# Tuning an antibody against a multidrug resistance operon repressor

The target is the multidrug resistance operon repressor of Photobacterium damselae.

Target sequence: MNDEKKIELVKELARLMMVTRSQIQQQMKRHDLPCNVESVRTLDELLNHPGINSHQLCQLTGFDKAHIARKVTEFEQKQLVYRQKDQKDKRITQLYLTAEGMDVARCCITLRNQTVLELMAGIQPNALESLNIFLESFKAENQK

Starting antibody Fv, with VH and VL each numbered sequentially: VH: QITLKESGPTLVKPTQTLTLTCTFSGFSISTSDFSASWIRQPPGKALEWLASIYSTDIKFYNPSLKSRLTVTKDTSKNQVVLTMTNMDPVDTATYYCARREDSYLAYWGQGTLVTVSS VL: DIQMTQSPSSLSTSVGDRVTITCRASQDINKYLAWYQQKPGKAPKLLIYDASSLQSGVASRFSGSGSGTDFTFTISSLQPEDVATYFCQQYYIAIYTFGQGTKLEIK

The predicted pose of the binder on its target:
């Protein structure tokens, strides 16, 4: 495979991601959820890691500090998240979902997962296995 | 003692709008952890959840009925109100309101039968 | 939507018998499942929450088990007052869904 074909492959992967995000956003809009597709990963990590701090949330989501600060403030204003000071270091703020926040998070995650599974319906399992091998190889080659 | 009571018309004509009220006693719906749900049950059939409302005014609706449903609260009257438009004979059911404890429906009203017929 | 499939739809058995009712979710719902008892003309009564936790004031002959997609409700020794319809309900997401119900009768 020449260099031009490798570049085209990466462009097609990016297009696949854009289509996936667009479909998830459309489903969230239909359900009037107080979140968007960008919020799902943050809500997912908050649901799975009660008491997580902003630094850890950046590491797990891959978003920068400014993005996370904006999202956490937005969620707090909507009463989906609350803050609590860390007892050992009061400069560290622990983040928790409220009861409403957990309900919103689970709905958003369920819609994301259902949408992804629908998009992947009809793809042969061996094609998905080959893609997985590619992705693992890509990760290994870029660890230095 | 916490009680919930559904009230509203028992007979509705097709195409009309149904308005049901759930009145809470022994509990204030202005508390920060309040949420309530509406559930219906056609005679001899399964329960069907319709809508929920939280103290934050976040609302969830049954996706198959969403265009016909509106849920609101009136904290001054300690009430939750369900509105369902364009009623049809298939909407004949007993309508319940219920209150969550944590994430599960622990308190139920006695229900009110609404019949939709010409 | 998360579909809840309950079986059997009806069950007729004798006082003192062990009763088992199953509920299957169309996706993983963790432990967020409740069981209700409903007698004719009455509202549902919560018996079990979080799949296996007994609600206060509920007799110890009632129990629940399971997680994920497969759940079981058990009456260890059927009593005459247990004649009712039993429902499961998921609350993993705030779009609640109920099983179709199991009508329990005594022979």
């Amino acid at each position: 495979m020449n260099d031009e074909k490798k570049i085209e492959l990466v462009k097609e992967l990016a297009r696949l991601m854009m289509v996936t995000r667009s479909q998830i956003q459309q489903q969230m809009k239909r359900h009037d959820l107080p979140c968007n597709v960008e919020s799902v990963r943050t809500l997912d990590e908050l649901l799975n890691h009660p008491g997580i701090n902003s630094h850890q949330l950046c590491q797990l989501t891959g978003f920068d500090k400014a993005h996370i600060a904006r999202k956490v403030t937005e969620f707090e204003q909507k009463q989906l998240v609350y803050r609590q000071k860390d007892q050992k270091d009061k400069r560290i703020t622990q983040l928790y979902l409220t009861a409403e926040g957990m309900d919103v998070a689970r709905c958003c995650i369920t819609l994301r997962n259902q949408t992804v599974l629908e998009l992947m319906a009809g793809i042969q399992p061996n094609a998905l296995e080959s893609l997985n091998i590619f992705l693992e190889s890509f990760k290994a080659e870029n660890q230095k | 003692q916490i009680t919930l009571k559904e009230s509203g018309p028992t007979l509705v004509k097709p195409t009309q709008t149904l308005t049901l009220t759930c009145t809470f006693s022994g509990f204030s719906i202005s508390t920060s952890d309040f949420s309530a749900s509406w559930i219906r049950q056609p005679p001899g059939k399964a329960l069907e959840w319709l809508a929920s409302i939280y103290s934050t005014d976040i609302k969830f609706y049954n996706p198959s009925l969403k265009s016909r449903l509106t849920v609101t609260k009136d904290t001054s009257k300690n009430q939750v109100v369900l509105t369902m438009t364009n009623m049809d004979p298939v909407d004949t059911a007993t309508y319940y309101c219920a209150r969550r404890e944590d994430s599960y429906l622990a308190y139920w009203g006695q229900g009110t039968l609404v019949t939709v017929s010409s | 939507d998360i579909q809840m499939t309950q079986s059997p739809s009806s069950l007729s058995t004798s006082v003192g018998d062990r009763v088992t009712i199953t509920c299957r979710a169309s996706q993983d719902i963790n432990k967020y499942l409740a069981w209700y008892q409903q007698k004719p003309g009455k509202a549902p009564k919560l018996l079990i929450y979080d799949a296996s936790s007994l609600q206060s004031g509920v007799a110890s002959r009632f129990s629940g088990s399971g997680s994920g997609t497969d759940f079981t409700f058990t009456i260890s020794s059927l009593q005459p007052e247990d004649v009712a319809t039993y429902f499961c309900q998921q609350y993993y997401i705030a779009i609640y869904t109920f099983g179709q119900g199991t009508k329990l009768e005594i022979k």

Nothing here is measured at the bench; all structures and effects on binding are a model's predictions.

## CDR-L3 along the target helix

VL I95 only grazes target H31 and C107. What does VL I95F do?

Result: The mutant is favored by the calculation and becomes the incumbent, the design on which further mutations are made. VL F95 rests against both target residues, suggesting that its larger ring fills space that isoleucine leaves open. Elsewhere, VH I58 gains contact with target E100, while VH F60 loses target V104.

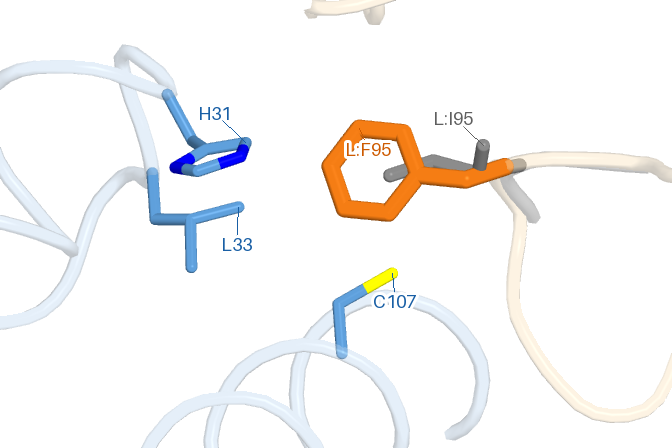
VL I95F beside target H31, L33 and C107, with the old side chain gray, the new one orange and target residues blue. Only one of the repeated predictions is pictured each time, with dashes for its possible hydrogen bonds; the text follows the consensus of the predictions, so the two can differ.

VL I93 lies against target R106, C107 and T110. Does trimming it with VL I93V matter?

Result: Predicted binding is about the same, and the incumbent stays. Valine reaches the same residues, so isoleucine's extra carbon seems to add little.

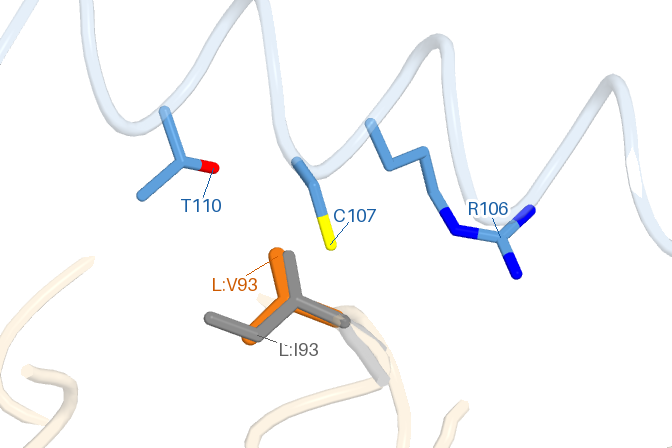
VL I93V with target R106, C107 and T110.

VL Y92 leans on target R106, and VL F95 on target H31 and C107. How does VL Y92H+F95L fare?

Result: It is strongly disfavored by the calculation. The model cannot place this mutant reliably, so contacts offer no explanation, and either mutation could be responsible.

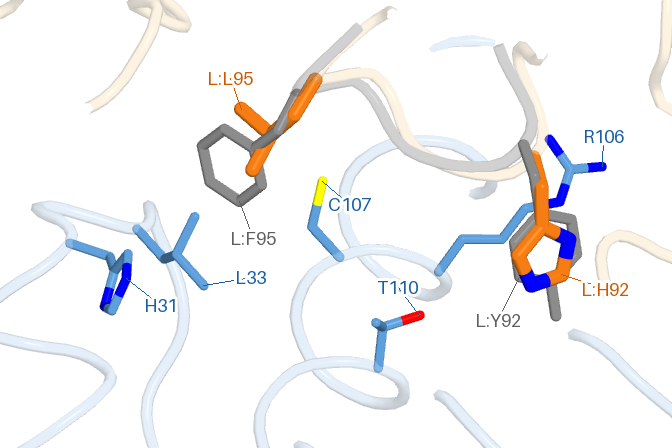
VL Y92H+F95L with target H31, R106 and C107.

## Around target D103 and R106

VH R100 forms a salt bridge with target D103, while VL Q27 brushes target T110. What follows from VH R100Y + VL Q27T?

Result: The mutant is predicted to bind much more weakly. Its bound position is uncertain, though tyrosine, being neutral, cannot keep the salt bridge.

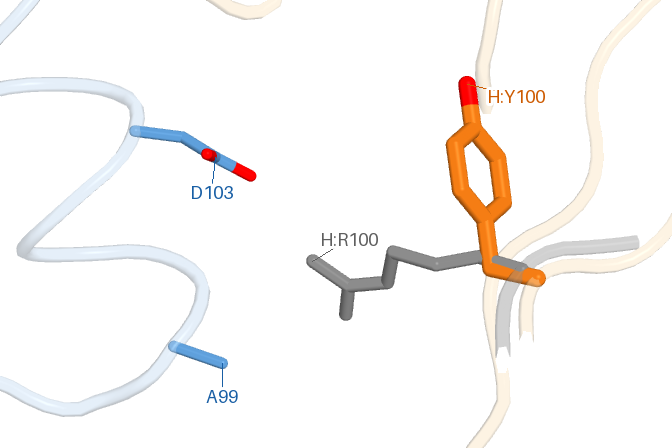
VH R100Y with target A99 and D103.

VL Y92 and I93 both contact target R106, and the isoleucine also reaches target C107 and T110. What about VL Y92E+I93Q?

Result: The pair is computed to be highly unfavorable, and no dependable complex emerges. Polar side chains may be poor substitutes for nonpolar packing here.

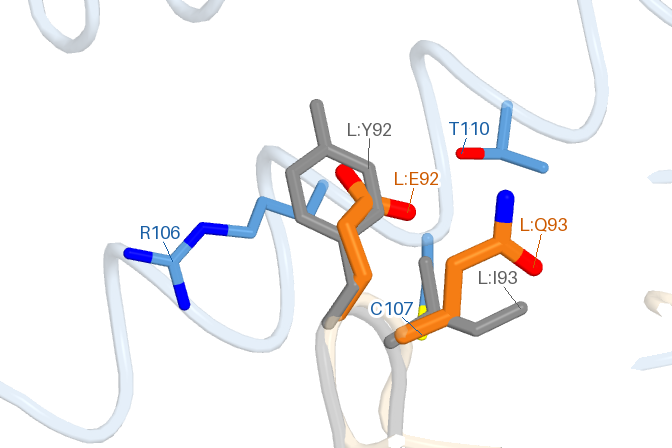
VL Y92E+I93Q, laid onto the earlier design's pose, with target R106, C107 and T110.

With VL Q27 skimming target T110 and VL Y92 against target R106, what does VL Q27T+Y92D bring?

Result: Predicted binding is far weaker. VL T27 makes no lasting contact, while VL D92 forms a backbone hydrogen bond with target R106 and a hydrogen bond with target T110. These bonds may not repay the loss of the ring's packing, although neither mutation is tested alone.

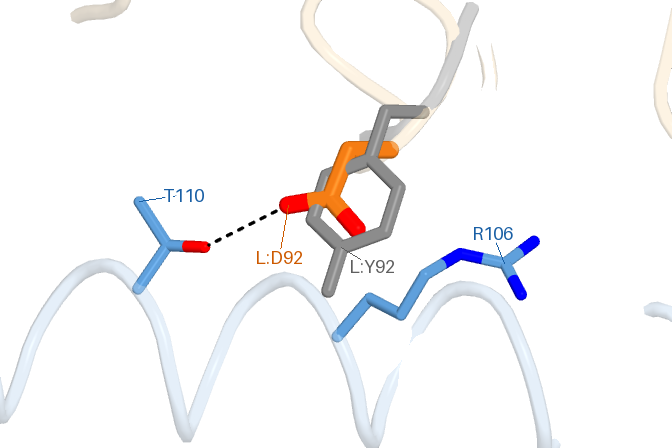
VL Y92D with target R106 and T110.

How does VH R100A, which removes the arginine paired with target D103, compare with the incumbent?

Result: It is disfavored by the calculation. Alanine keeps no hold on the target, and since nothing else is mutated, the missing salt bridge is the likely cause.

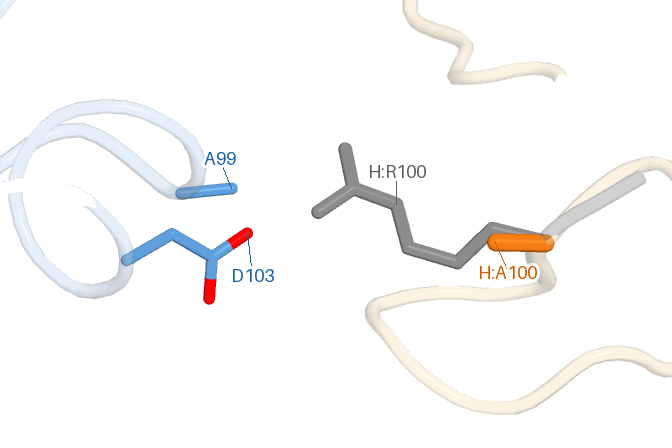
VH R100A with target A99 and D103.

VH Y54 sits against target E100 and D103 and hydrogen-bonds to the latter, the salt-bridge partner of VH R100. What happens with VH Y54F+R100Y?

Result: The mutant is predicted to bind far more weakly. There is no trustworthy structure to inspect, but both mutations remove groups that bond to target D103, a plausible cost.

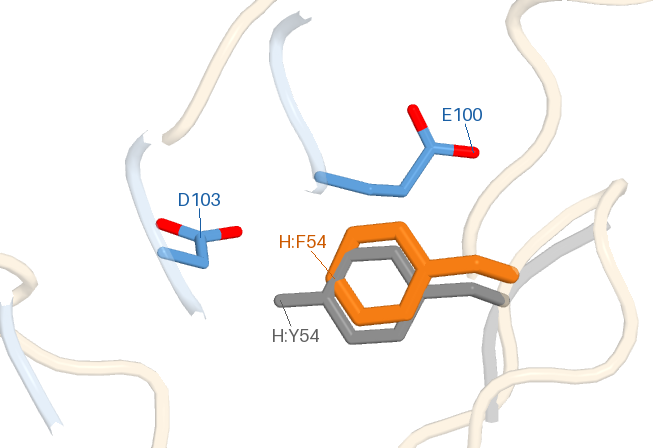
VH Y54F with target E100 and D103.

## CDR-L3 and the VH loops

VH S35 has no regular contact with the target, and VL A94 only just reaches target D103 and C107. What is the effect of VH S35M + VL A94P?

Result: The pair is computed to be favorable, and both mutations enter the incumbent. VL P94 packs against target D103 and C107, while VH M35 stays off the target. VH K66 gains a hydrogen bond to the backbone of target R30, and VL I93 loses target C107. Proline may fill a gap and stiffen the loop, but an indirect contribution from methionine cannot be excluded.

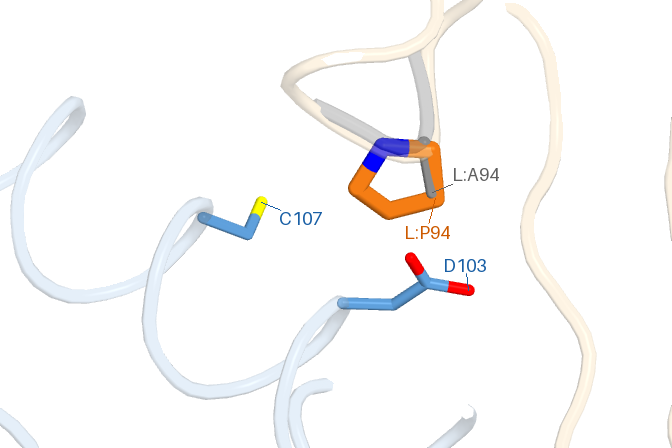
VL A94P with target D103 and C107.

VH Y54 touches target E100 and bonds to target D103, while VL I93 now rests on target R106 and T110. How does VH Y54F + VL I93L compare?

Result: It is predicted to bind more weakly. VL L93 keeps the same partners and VL Y32 gains a hydrogen bond to target R106, but VH F54 retains only target E100. The missing hydroxyl is the likelier cause, though it is not isolated.

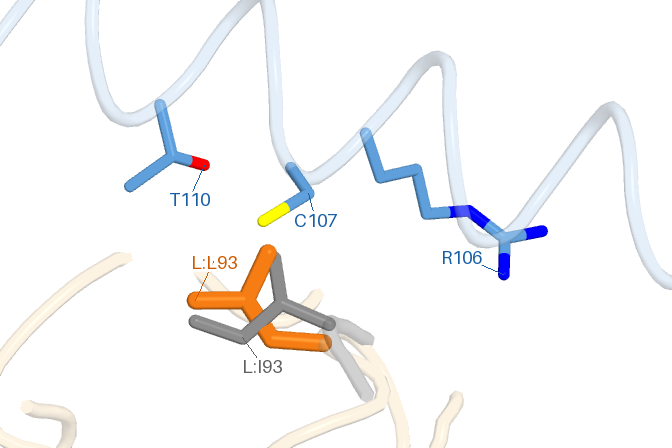
VL I93L with target R106, C107 and T110.

VL Y32 lies against target R106, and VH Y54 against target E100 and D103. What if both tyrosines change, in VH Y54R + VL Y32T?

Result: The calculation disfavors the pair. VH R54 forms salt bridges with both acidic residues, but VL T32 loses touch with the target. VH F60 leaves target L33, VL Y92 loses its backbone hydrogen bond with target R106, and VH D33 comes near the like-charged target E100. Together these may outweigh the new bridges.

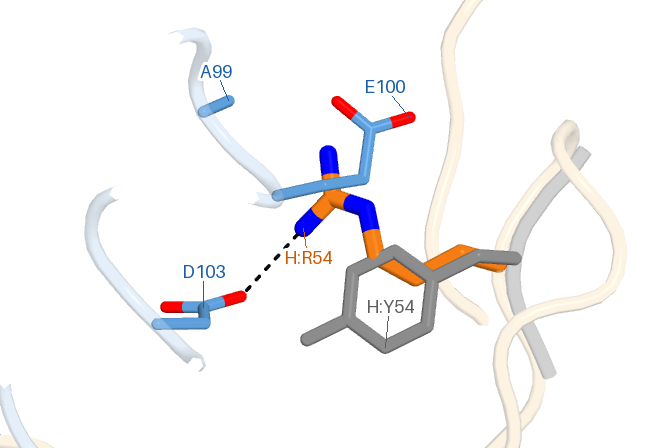
VH Y54R with target A99, E100 and D103.

What does VH Y54R do alone, replacing the tyrosine at target E100 and D103?

Result: It too is computed to be unfavorable. The salt bridges form again, and despite some gains elsewhere, the same VH F60 and VL Y92 contacts vanish. Charge complementarity apparently cannot replace the fit of tyrosine's ring and hydroxyl.

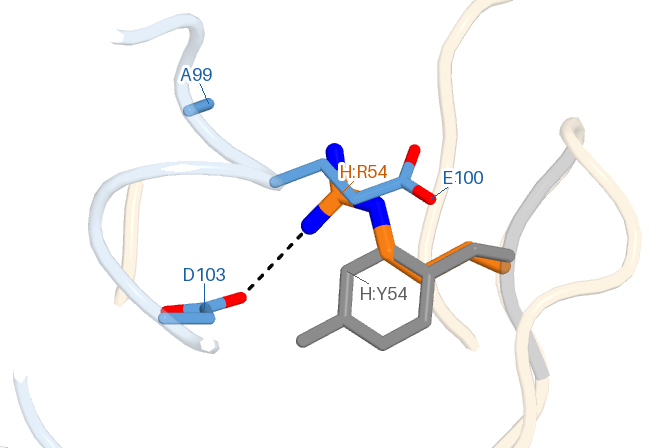
VH Y54R beside target E100 and D103.

VL P94 meets target D103 and C107, and VL F95 meets target H31 and C107. Where does VL P94N+F95S land?

Result: It is heavily disfavored by the calculation. VL N94 keeps only target D103, and VL S95 makes no persistent contact. Small polar side chains probably leave the patch around target C107 poorly covered.

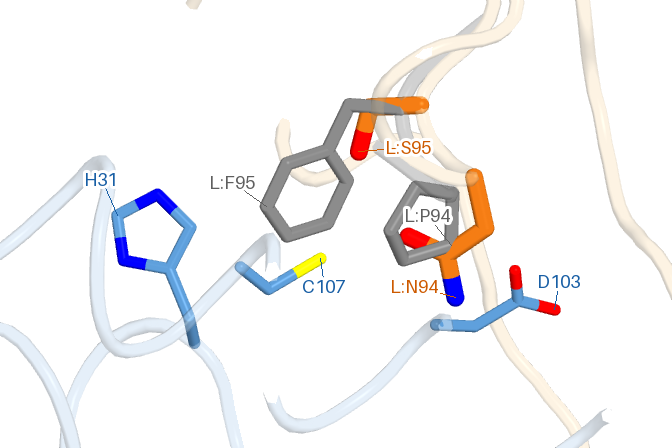
VL P94N+F95S with target H31, D103 and C107.

## CDR-H2 around target E100

VH T56 touches target Q79 and E100 and hydrogen-bonds to the latter, while VH Y54 spans target E100 and D103. What comes of VH Y54R+T56S?

Result: The mutant is predicted to bind more weakly. VH S56 keeps the hydrogen bond but loses the packing, presumably for lack of a methyl group. VH R54 brings the same bridges and losses as before, so serine's own cost is unclear.

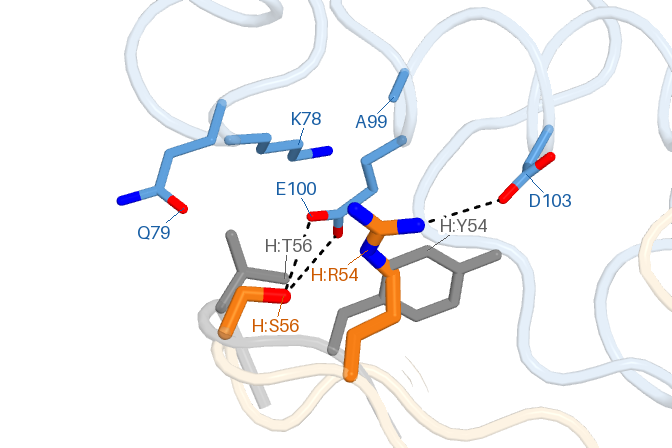
VH Y54R+T56S with target Q79, E100 and D103.

VH S55 has no stable target contact, and VH I58 rests on target P34 and E100. How does VH S55R+I58R fare?

Result: It is predicted to bind more tightly and becomes the incumbent. VH R58 preserves the packing while adding a salt bridge to target E100 and a hydrogen bond to the backbone of target K78. VL D1 also gains a backbone hydrogen bond with target Q114. Since VH R55 merely grazes target Q79, VH R58 may matter more, but the two are not tested separately.

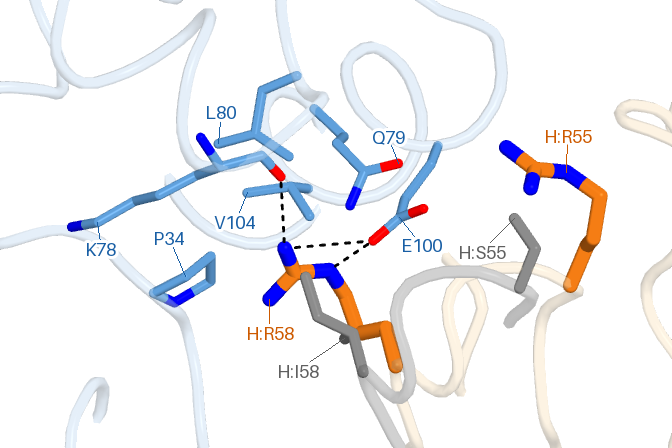
VH S55R+I58R with target P34, K78, Q79 and E100.

## CDR-L3 around target C107

VL I93 again contacts target R106, C107 and T110, while VL F95 covers target H31 and C107. What does VL I93P+F95N do?

Result: It is computed to be strongly unfavorable. The antibody shifts, with VL P93 against target D103 and R106 and VL N95 out of regular contact. VH K66 loses its bonds to target R30 and D32, and VH R100 nears the like-charged target R106. Disturbing this loop seems to unsettle the wider interface.

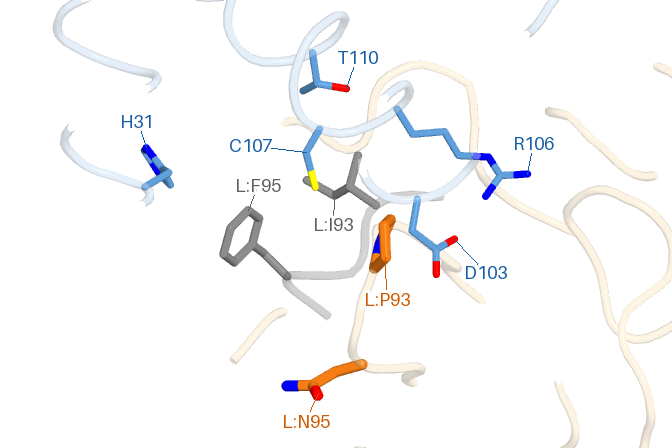
VL I93P+F95N with target H31, D103, R106, C107 and T110.

## The whole interface

The best design carries VH S35M+S55R+I58R and VL A94P+I95F. The calculation strongly favors it over the start and models its interface with confidence.

Final sequence: VH: QITLKESGPTLVKPTQTLTLTCTFSGFSISTSDFMASWIRQPPGKALEWLASIYRTDRKFYNPSLKSRLTVTKDTSKNQVVLTMTNMDPVDTATYYCARREDSYLAYWGQGTLVTVSS VL: DIQMTQSPSSLSTSVGDRVTITCRASQDINKYLAWYQQKPGKAPKLLIYDASSLQSGVASRFSGSGSGTDFTFTISSLQPEDVATYFCQQYYIPFYTFGQGTKLEIK

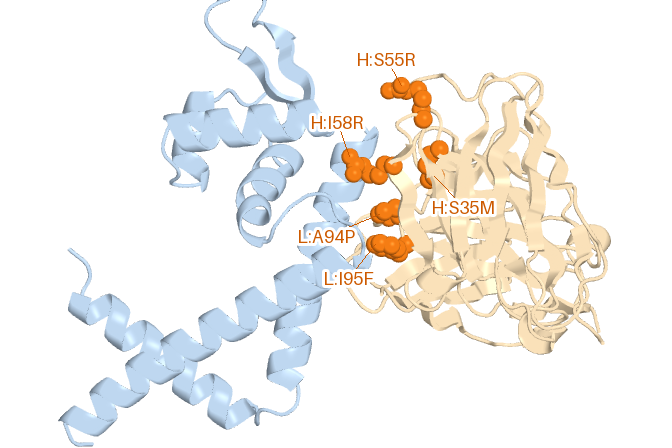
The final complex, with the target pale blue, the binder pale orange and side chains that differ from the start as orange spheres.

The predictions favor nonpolar cover over target H31, R106, C107 and T110: phenylalanine at VL 95, isoleucine or valine at VL 93 and, on the evidence of paired mutations, proline at VL 94 and tyrosine at VL 92. At the acidic target E100 and D103, they favor tyrosine at VH 54, arginine at VH 100 and, alongside VH R55, arginine at VH 58.

They argue against small or polar replacements across VL 92 to 95, against removing the charge at VH 100, and against arginine at VH 54. On this target, a new salt bridge appears most useful when the packing around it survives.